Q: The target is the Co-chaperone DjlA N-terminal domain-containing protein from the Bacteroidota/Chlorobiota group.
Target sequence: MEINQFTKDEKLALVGLIEHLLMADNVVSYEETEALRNVVSELGEHDYRSLIHDYKSIIENIDSFKQFLMNIERQEAREVIYGTLFEIAEADFFDENESELLDWLAKEWDLDISINKDETSI
The starting binder is a nanobody, numbered sequentially along the chain.
Starting sequence: QVQLVESGGGLVQAGGSLRLACIASGRTFLFDPRAWFRQAPGKEREFVAAITWTSWNTYYGESVKGRFTISRDNAKNTVYLQMNRLKPEDTAVYFCAAYRRRRGRRDPDEDEMFWGQGTQVTVSS

This is the structural model for those sequences.
């Protein structure tokens, strides 16, 4: 499944989660910036700007954004969103906040994933 | 324990083509970067190609650029290596790999590589 096949809500979830991840410490790496440009390329510039505007209205209430994320029901879209976030976070090495966000998301979206949490074993 | 399984190796004439596949068990390594390496007898293991989960980023060893193409099918948790214009020097055991970073750490030297058992590719002159 490709991002251009997402519903508007699925696109908003992706873009909102990326913005939350990137703005957590007000530092954006070169690798995170390159991954963001790829997302913008897939969505188109106008659609991306519209989604950012909509996301900013949601982020001012983190509980409502979390409730919005629970409305994303299509499991294939959840996996694409999660994998995209994981790749962005991995590009600049995970910090603890990024790991917590991804762990929360995996649990809330019932994702069947393997995650190495500070251990070398699979 | 082996969680990556290569297939598609064999004997081929110089100038020919092969397509290797690497399947990961279940959903293991699904979101991790995946790679191909090769090892000829008596030589060090050599990087061939790598691909990220999105496929936005692909990387190739200099000796294979323009001839080999890495791709992935995330629905099947499978990575492919299309090898064209094969040469006798491409003869090697080809290994599939996955690259997993340790979370909570920022030292790339602590990252871990996971390996398949390999598949033999033999290119006859």
């Amino acid at each position: 499944m490709e991002i251009n096949q997402f519903t508007k809500d699925e696109k908003l979830a992706l873009v909102g989660l990326i913005e939350h991840l990137l703005m957590a410490d007000n530092v954006v790496s070169y690798e995170e910036t390159e991954a963001l440009r790829n997302v913008v390329s897939e969505l188109g510039e106008h659609d991306y700007r519209s989604l950012i505007h909509d996301y900013k209205s949601i982020i001012e209430n983190i509980d409502s954004f979390k409730q919005f994320l629970m409305n994303i029901e299509r499991q294939e879209a959840r996996e694409v969103i999660y994998g995209t976030l994981f790749e962005i976070a991995e590009a600049d090495f995970f910090d603890e906040n990024e790991s917590e966000l991804l762990d929360w998301l995996a649990k809330e979206w019932d994702l069947d994933i393997s995650i190495n949490k500070d251990e070398t074993s699979i | 324990q082996v969680q990556l399984v290569e297939s598609g190796g064999g004997l081929v004439q110089a100038g020919g083509s092969l397509r290797l596949a690497c399947i990961a068990s279940g959903r293991t390594f699904l979101f991790d970067p995946r790679a191909w390496f090769r090892q000829a007898p008596g030589k060090e293991r050599e990087f061939v190609a790598a691909i990220t989960w999105t496929s936005w980023n692909t990387y190739y060893g200099e000796s294979v650029k323009g001839r080999f193409t890495i791709s992935r099918d995330n629905a099947k948790n499978t990575v492919y290596l299309q090898m064209n214009r094969l040469k006798p020097e491409d003869t090697a055991v080809y290994f599939c790999a996955a690259y997993r970073r340790r979370r909570g750490r920022r030292d790339p030297d602590e990252d871990e590589m996971f390996w398949g058992q390999g598949t033999q590719v033999t290119v006859s002159s």
Structures and outcomes here are computed, not measured: each effect reflects how a structure prediction model scores the interface. The first step pairs proline 33 to histidine, in CDR1, with arginine 102 to asparagine, in CDR3. Pro33 packs on the target's Glu90; Arg102 has no steady contact. What happens?

A: Predicted affinity is lower, so the baseline stays as it was. The model finds no placement it trusts, so new contacts can't be read. Losing a positive charge near an acidic surface may contribute, but the two mutations can't be separated.

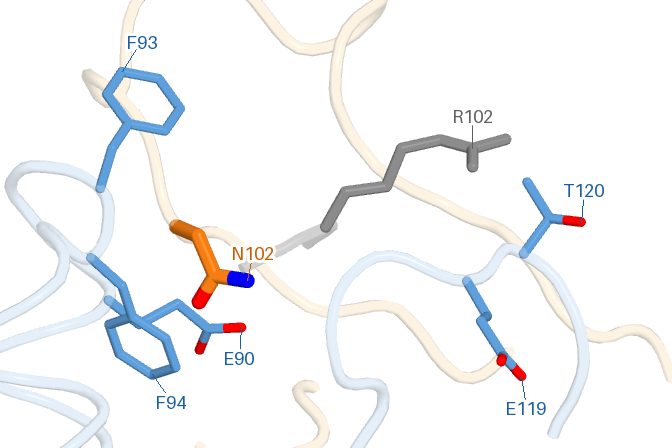
Arginine 102 (gray) to asparagine (orange), laid onto the earlier pose, with target residues (blue) including Glu90, Phe93 and Glu119. In every panel, a dashed line is a polar contact in that particular model; a bond that most other predictions lack is treated as absent in the text.

Q: Next, proline 33 to isoleucine comes with arginine 103 to tyrosine. Arg103, in CDR3, packs on the target's Phe94 and forms a salt bridge with its Asp103. Does tyrosine serve as well?

A: This pair is less likely to bind, by the model, and is dropped. Again there is no dependable pose. Tyrosine has no charge to pair with Asp103, but Pro33 changed too, so the cause stays open.

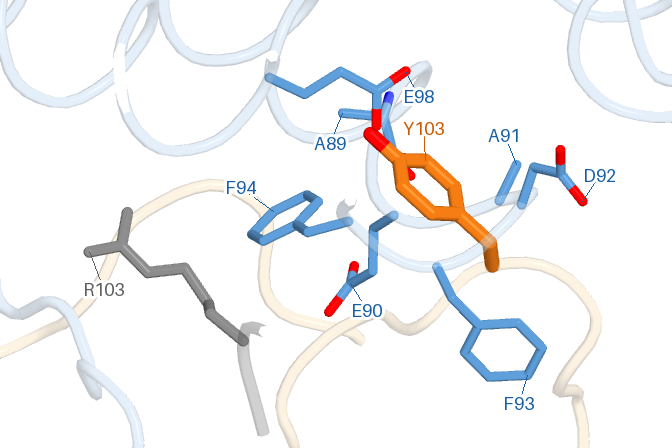
Arginine 103 to tyrosine, laid onto the earlier pose, near target residues Glu90, Phe93 and Phe94.

Q: Now phenylalanine 31 to leucine, in CDR1, with arginine 101 to tryptophan, in CDR3. Phe31 sits against the target's Tyr82, Gly83, Phe86 and Ile113, while Arg101 lies on its Phe93.

A: A predicted loss; the baseline is unchanged. The model can't place the variant confidently. Leucine is smaller than phenylalanine and has no aromatic ring, so it may fill that greasy site less well, though the tryptophan could share the blame.

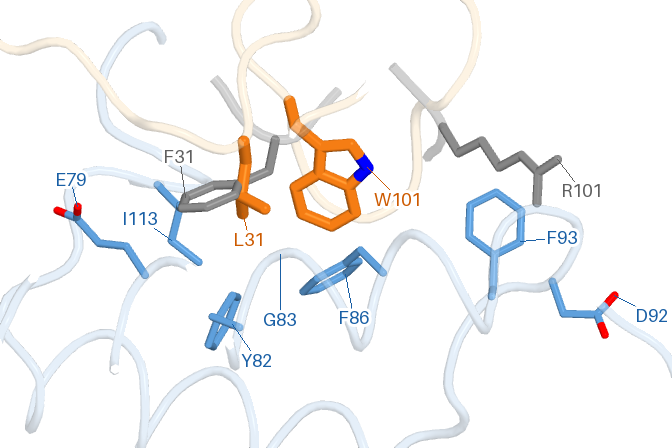
Phenylalanine 31 to leucine and arginine 101 to tryptophan, near target residues Tyr82, Phe86, Phe93 and Ile113.

Q: What if phenylalanine 31 to leucine is joined instead by phenylalanine 29 to tryptophan? Phe29, also in CDR1, has no steady target contact, and Phe31 has the contacts just described.

A: Predicted affinity drops here too, and neither mutation is kept. No reliable contacts emerge. The loss of Phe31's ring is again a plausible reason, with the bulkier tryptophan as a possible second one.

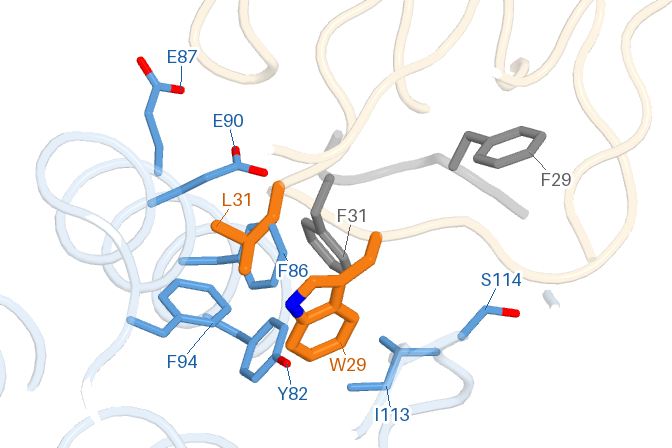
Phenylalanine 29 to tryptophan and phenylalanine 31 to leucine, laid onto the earlier pose, near target residues Tyr82, Phe86 and Ile113.

Q: Methionine is longer than leucine. The next step has phenylalanine 31 to methionine, plus arginine 106 to threonine in CDR3, where Arg106 packs on the target's Phe93.

A: By the model, this version is less likely to bind than the baseline, which stands. The pose is too uncertain to interpret. Methionine is greasy but not aromatic, which may matter beside Tyr82 and Phe86; the shorter threonine may also cost contact with Phe93.

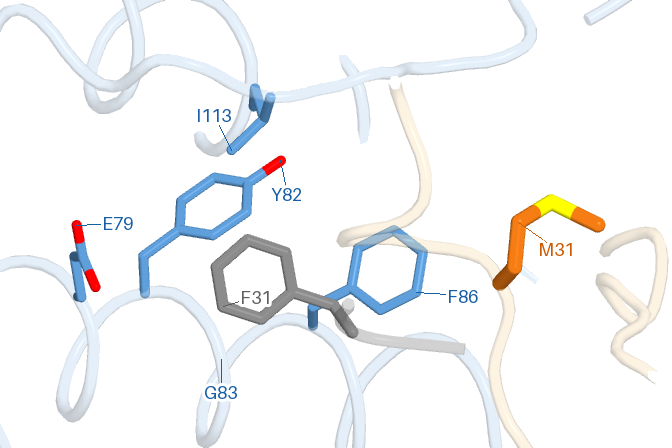
Phenylalanine 31 to methionine, laid onto the earlier pose, near target residues Glu79, Tyr82, Phe86 and Ile113.

Q: Consider arginine 27 to lysine, in CDR1, with arginine 105 to valine, in CDR3. Arg27 forms a salt bridge with the target's Glu79, and its side chain hydrogen-bonds to the backbone of the target's Asp112 and packs there. Arg105 only grazes the target's Phe93 and Phe94. Is keeping the charge at 27 enough?

A: Not in this pairing: there is a predicted loss, and the baseline holds. No trustworthy pose shows what lysine does. It keeps the charge but offers fewer hydrogen-bonding groups than arginine, a possible reason, though valine also removes a charge at 105.

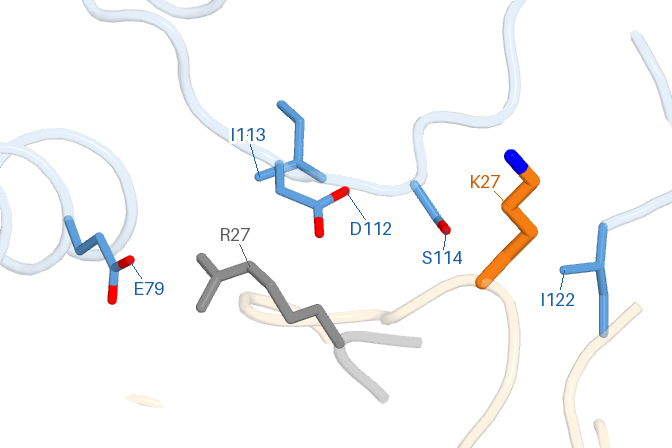
Arginine 27 to lysine, laid onto the earlier pose, near target residues Glu79, Asp112 and Ser114.

Q: This step stays in CDR3: proline 108 to valine and glutamate 112 to aspartate. Neither old residue has a steady target contact.

A: Predicted affinity is higher, and both mutations are carried forward in a new baseline. Val108 still touches nothing, and the binder's Asp112 only brushes the target's Lys117. The pose shifts: Phe29 now packs on the target's Ile115, while Trp53 loses its Val80 and Arg102 comes near Lys117, a like charge. These contacts don't clearly explain the gain.

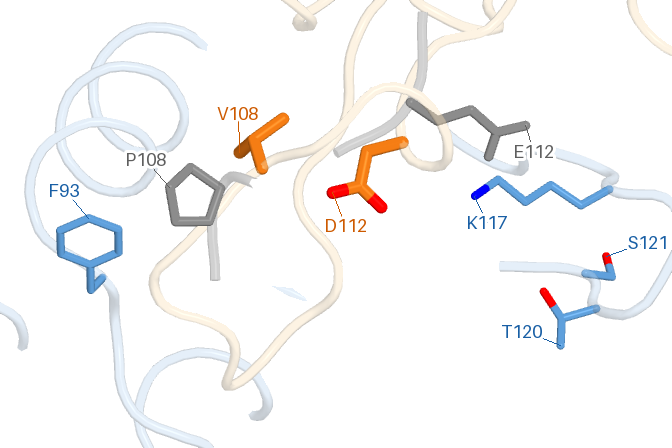
Proline 108 to valine and glutamate 112 to aspartate, near target residues Phe93, Lys117 and Thr120.

Q: From that baseline, arginine 27 to tyrosine is paired with threonine 28 to proline. Arg27 keeps its salt bridge to the target's Glu79 and its packing on Asp112, and now hydrogen-bonds to the backbone of Leu111. Thr28 packs on the target's Ile115.

A: A large predicted loss, so both are rejected. The model gives no confident pose to read. Tyrosine can't supply the positive charge that pairs with Glu79, a likely factor, but proline's rigidity may hurt as well.

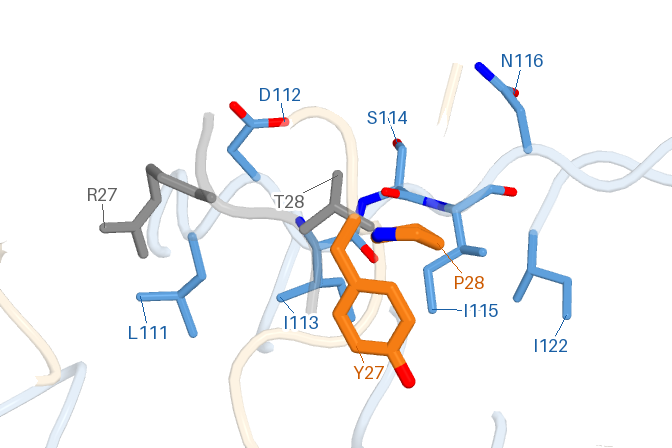
Arginine 27 to tyrosine and threonine 28 to proline, laid onto the earlier pose, near target residues Leu111, Asp112 and Ile115.

Q: A single mutation now: tryptophan 53 to phenylalanine, in CDR2. Trp53 packs on the target's Gly83, and its backbone hydrogen-bonds to Glu87. Is a smaller ring an advantage?

A: Predicted affinity is much higher, and Phe53 joins the baseline. It keeps the Gly83 packing and the backbone bond, and packs on Val80 too. The pose also shifts, with Thr28 now hydrogen-bonding to the target's Asp112 and both Thr28 and Phe29 packing on its Ser114, while Phe29 and Arg100 leave Ile115. A smaller aromatic ring probably suits this spot better.

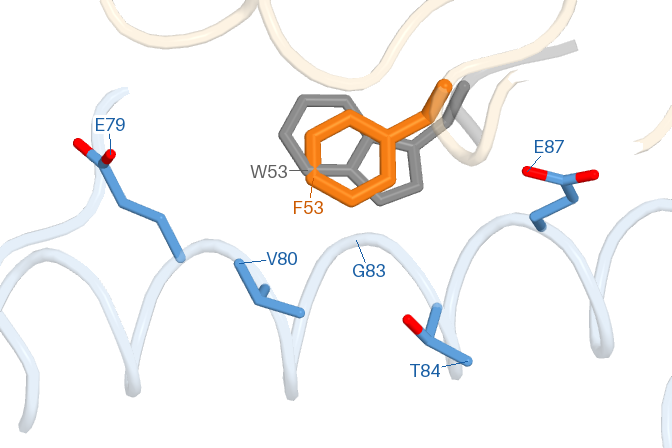
Tryptophan 53 to phenylalanine, near target residues Glu79, Val80, Gly83 and Glu87.

Q: Back in CDR1, phenylalanine 29 to histidine comes with aspartate 32 to serine. Phe29 packs on the target's Ser114, and Asp32 hydrogen-bonds to that same residue.

A: Much less likely to bind, by the model; the baseline remains. His29 does gain a hydrogen bond to the target's Glu79 and a backbone-to-backbone one with its Asp112, but Ser32 merely grazes Ile115. Meanwhile Arg27 loses its salt bridge to Glu79, and Leu30 and Phe31 lose packing. The new polar contacts probably don't repay that lost charge pair.

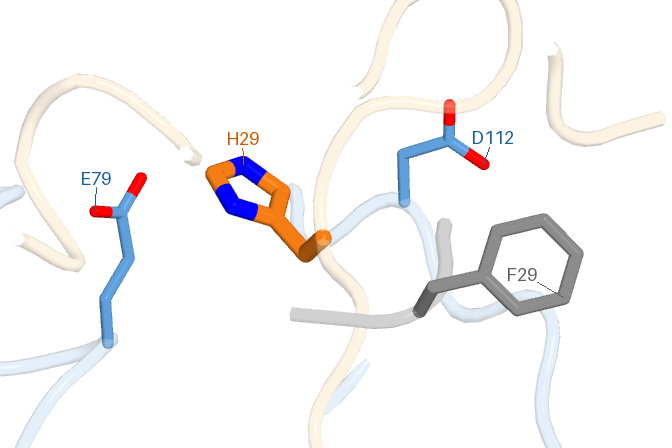
Phenylalanine 29 to histidine, with the old binder laid onto the new pose, near target residues Glu79 and Asp112.

Q: Does position 53 accept a more polar ring? The mutation is phenylalanine 53 to histidine, alone. Phe53 packs on the target's Val80 and Gly83, and its backbone bonds to Glu87.

A: The predicted loss is large, and Phe53 stays. No pose is firm enough to show what His53 touches. Histidine's smaller, more polar ring is probably a poorer match for greasy Val80.

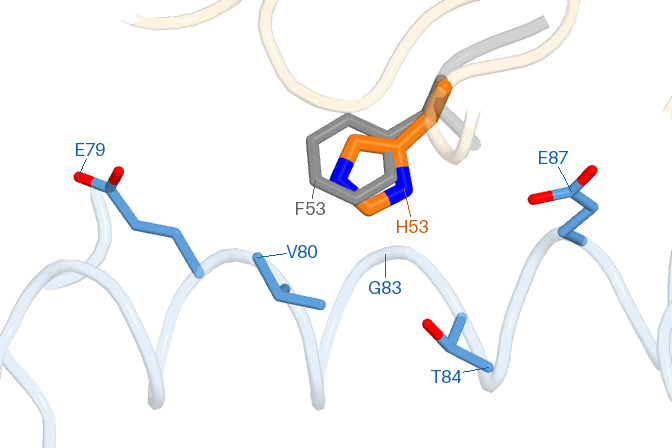
Phenylalanine 53 to histidine, near target residues Val80, Gly83, Thr84 and Glu87.

Q: Next come arginine 27 to leucine and tryptophan 56 to glycine. Arg27 holds the salt bridge with the target's Glu79; Trp56, in CDR2, packs on its Asn38, Val39 and Thr84.

A: Predicted affinity is far lower, so neither is adopted. The pose is unresolved. Leucine has no charge for Glu79 and glycine has no side chain to cover Val39, so either change could be responsible.

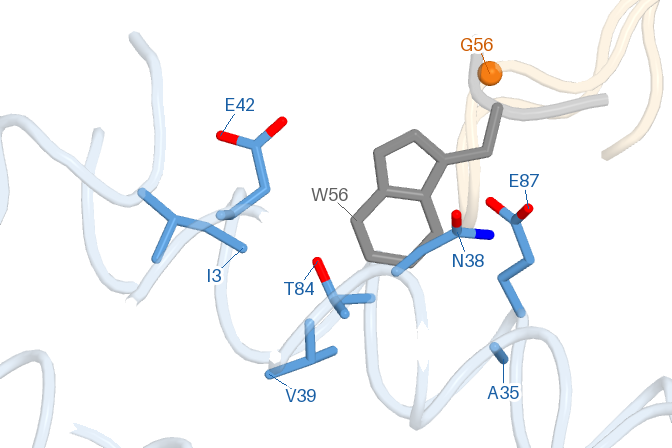
Tryptophan 56 to glycine, laid onto the earlier pose, near target residues Asn38, Val39 and Thr84.

Q: What about threonine 28 to asparagine with phenylalanine 53 to tyrosine? Thr28 hydrogen-bonds to the target's Asp112 and packs on Ser114; Phe53 has the contacts given earlier.

A: Predicted affinity is about the same, so the baseline doesn't move. Tyr53 keeps all of Phe53's contacts, while Asn28 only brushes Ser114 and Ile115. Elsewhere Arg100 gains packing on Ile115, and Phe29, Leu30 and Phe31 each lose some. Tyrosine's similar size and aromatic ring may be why it is tolerated.

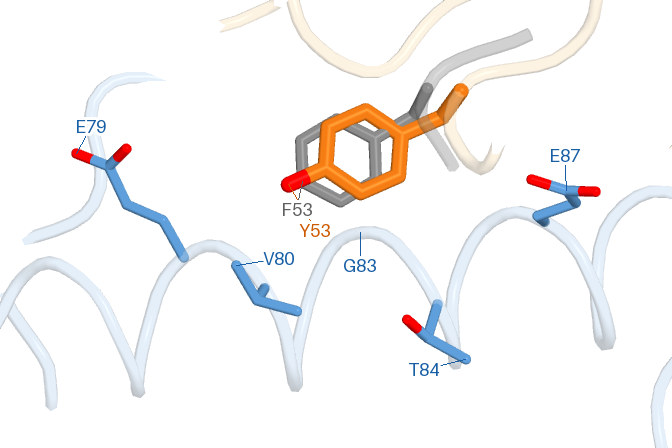
Phenylalanine 53 to tyrosine, near target residues Val80, Gly83, Thr84 and Glu87.

Q: Now glycine 26 to aspartate and phenylalanine 31 to aspartate, both in CDR1. Gly26 has no steady contact; Phe31 packs on the target's Glu79, Tyr82, Gly83, Leu111 and Ile113.

A: A severe predicted loss, and the pair is discarded. The model can't settle the binding pose. A negative charge at 31 would sit among greasy residues and near Glu79, an unfavorable setting, though Asp26 adds another negative charge.

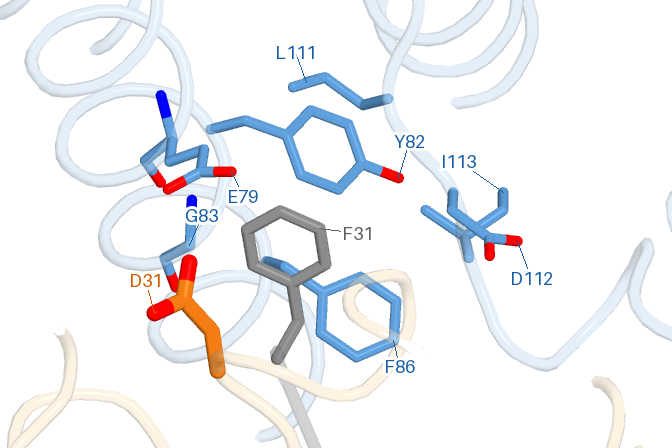
Phenylalanine 31 to aspartate, laid onto the earlier pose, near target residues Glu79, Tyr82, Leu111 and Ile113.

Q: Arginine 103 to tyrosine returns, this time by itself. In the current baseline, Arg103 forms a salt bridge with the target's Asp103.

A: The model sees essentially no change, and arginine is retained. Tyr103 hydrogen-bonds to Asp103 and packs on it and Ser99. Pro33 and Arg100 gain packing, while Thr28 loses its hydrogen bond to Asp112. The new hydrogen bond may make up for the lost salt bridge.

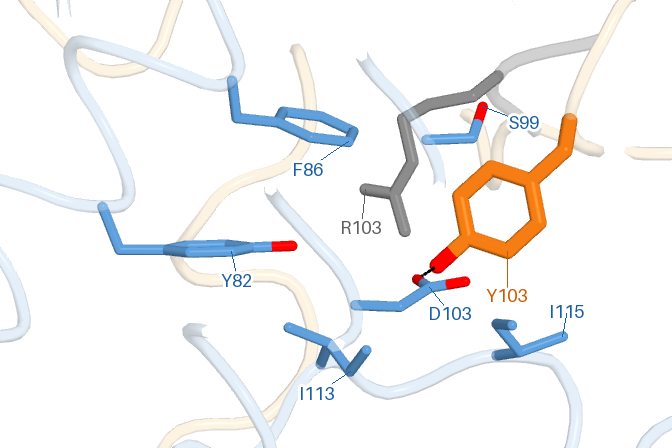
Arginine 103 to tyrosine, near target residues Ser99, Asp103 and Ile115.

Q: Two more CDR3 residues without steady target contact change together: aspartate 107 to glutamate and aspartate 111 to asparagine.

A: A predicted gain, and both enter the baseline. Neither new residue touches the target, but Phe29 and Arg100 now pack on the target's Ile122, and Arg102 forms a salt bridge with its Glu119. Asn111 removes a negative charge from the loop, which may favor an acidic target surface; the pair can't be split.

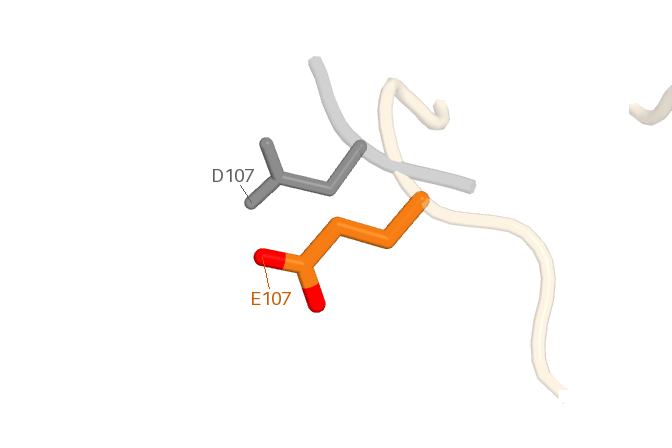
Aspartate 107 to glutamate, with no target residue close enough to be drawn.

Q: Arginine 27 to phenylalanine is next, together with phenylalanine 31 to leucine. Arg27 pairs with the target's Glu79, and Phe31 packs on Glu79, Tyr82, Gly83, Leu111 and Ile113.

A: Far less likely to bind, by the model, so the baseline is kept. No contacts can be read with confidence. The step removes both the charge facing Glu79 and the ring at 31, and either loss could matter.

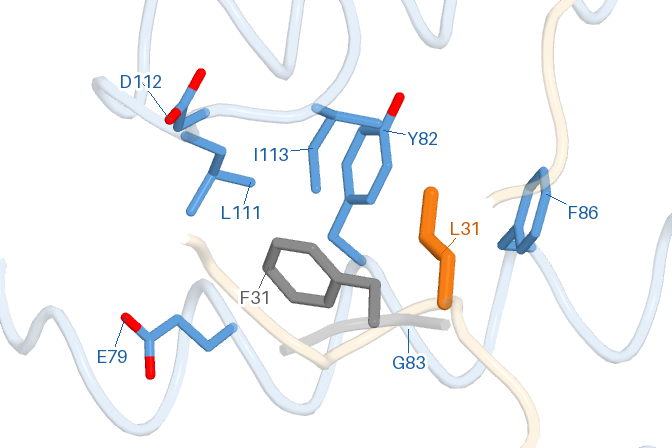
Phenylalanine 31 to leucine, near target residues Glu79, Tyr82, Leu111 and Ile113.

Q: And phenylalanine 31 to glutamine with arginine 100 to asparagine? Phe31's contacts are unchanged; Arg100, in CDR3, packs on the target's Glu119 and Ile122 and forms a salt bridge with Glu119.

A: Predicted affinity falls sharply, and both are refused. The pose is again unclear. Glutamine is polar where the surroundings are largely greasy, and asparagine can't pair its charge with Glu119; the step doesn't tell them apart.

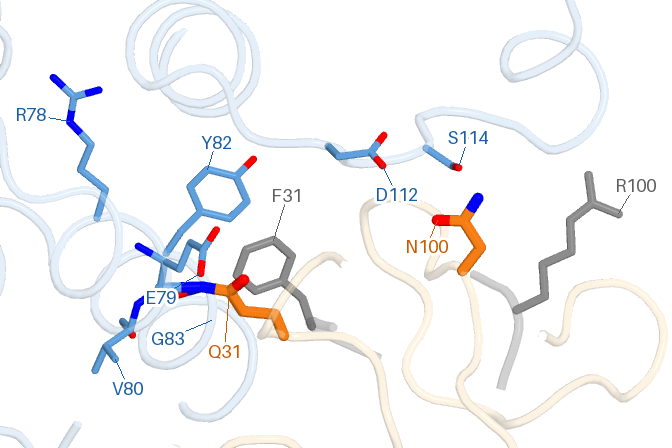
Phenylalanine 31 to glutamine and arginine 100 to asparagine, near target residues Glu79, Tyr82, Gly83 and Ser114.

Q: Which design is best overall?

A: It is the baseline carrying valine 108, aspartate 112, phenylalanine 53, glutamate 107 and asparagine 111. Its predicted affinity is far higher than the start's, though the model is only moderately confident in the interface.
Final sequence: QVQLVESGGGLVQAGGSLRLACIASGRTFLFDPRAWFRQAPGKEREFVAAITFTSWNTYYGESVKGRFTISRDNAKNTVYLQMNRLKPEDTAVYFCAAYRRRRGRREVDENDMFWGQGTQVTVSS

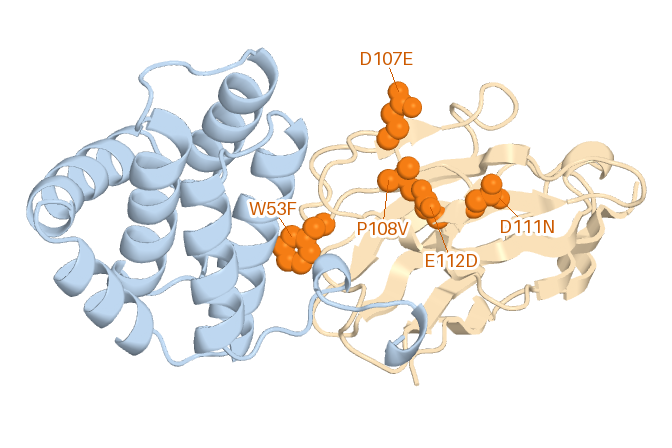
The whole final complex, target pale blue and binder pale orange, with side chains that differ from the start as orange spheres.

Q: What does this target want from a binder?

A: The predictions favor an aromatic ring at 53, packed on the target's Val80 and Gly83. Phenylalanine beats tryptophan and histidine in single swaps, and tyrosine looks tolerable. They also favor phenylalanine at 31, against Tyr82, Gly83 and Ile113: leucine, methionine, aspartate and glutamine all came with losses, though always beside another mutation. Arginine at 27, facing Glu79, has the same kind of support, since lysine, tyrosine, leucine and phenylalanine each fared worse in pairs. Trp56 appears useful over Val39, but was tested only alongside a change at 27.

In CDR3, positive side chains suit the target's acidic Glu90, Asp103 and Glu119, although tyrosine can stand in at 103. Residues that never touch the target may still matter, as two pairs of such changes brought predicted gains. What the predictions advise against is putting polar or negative groups at 31, or giving up the charge at 27.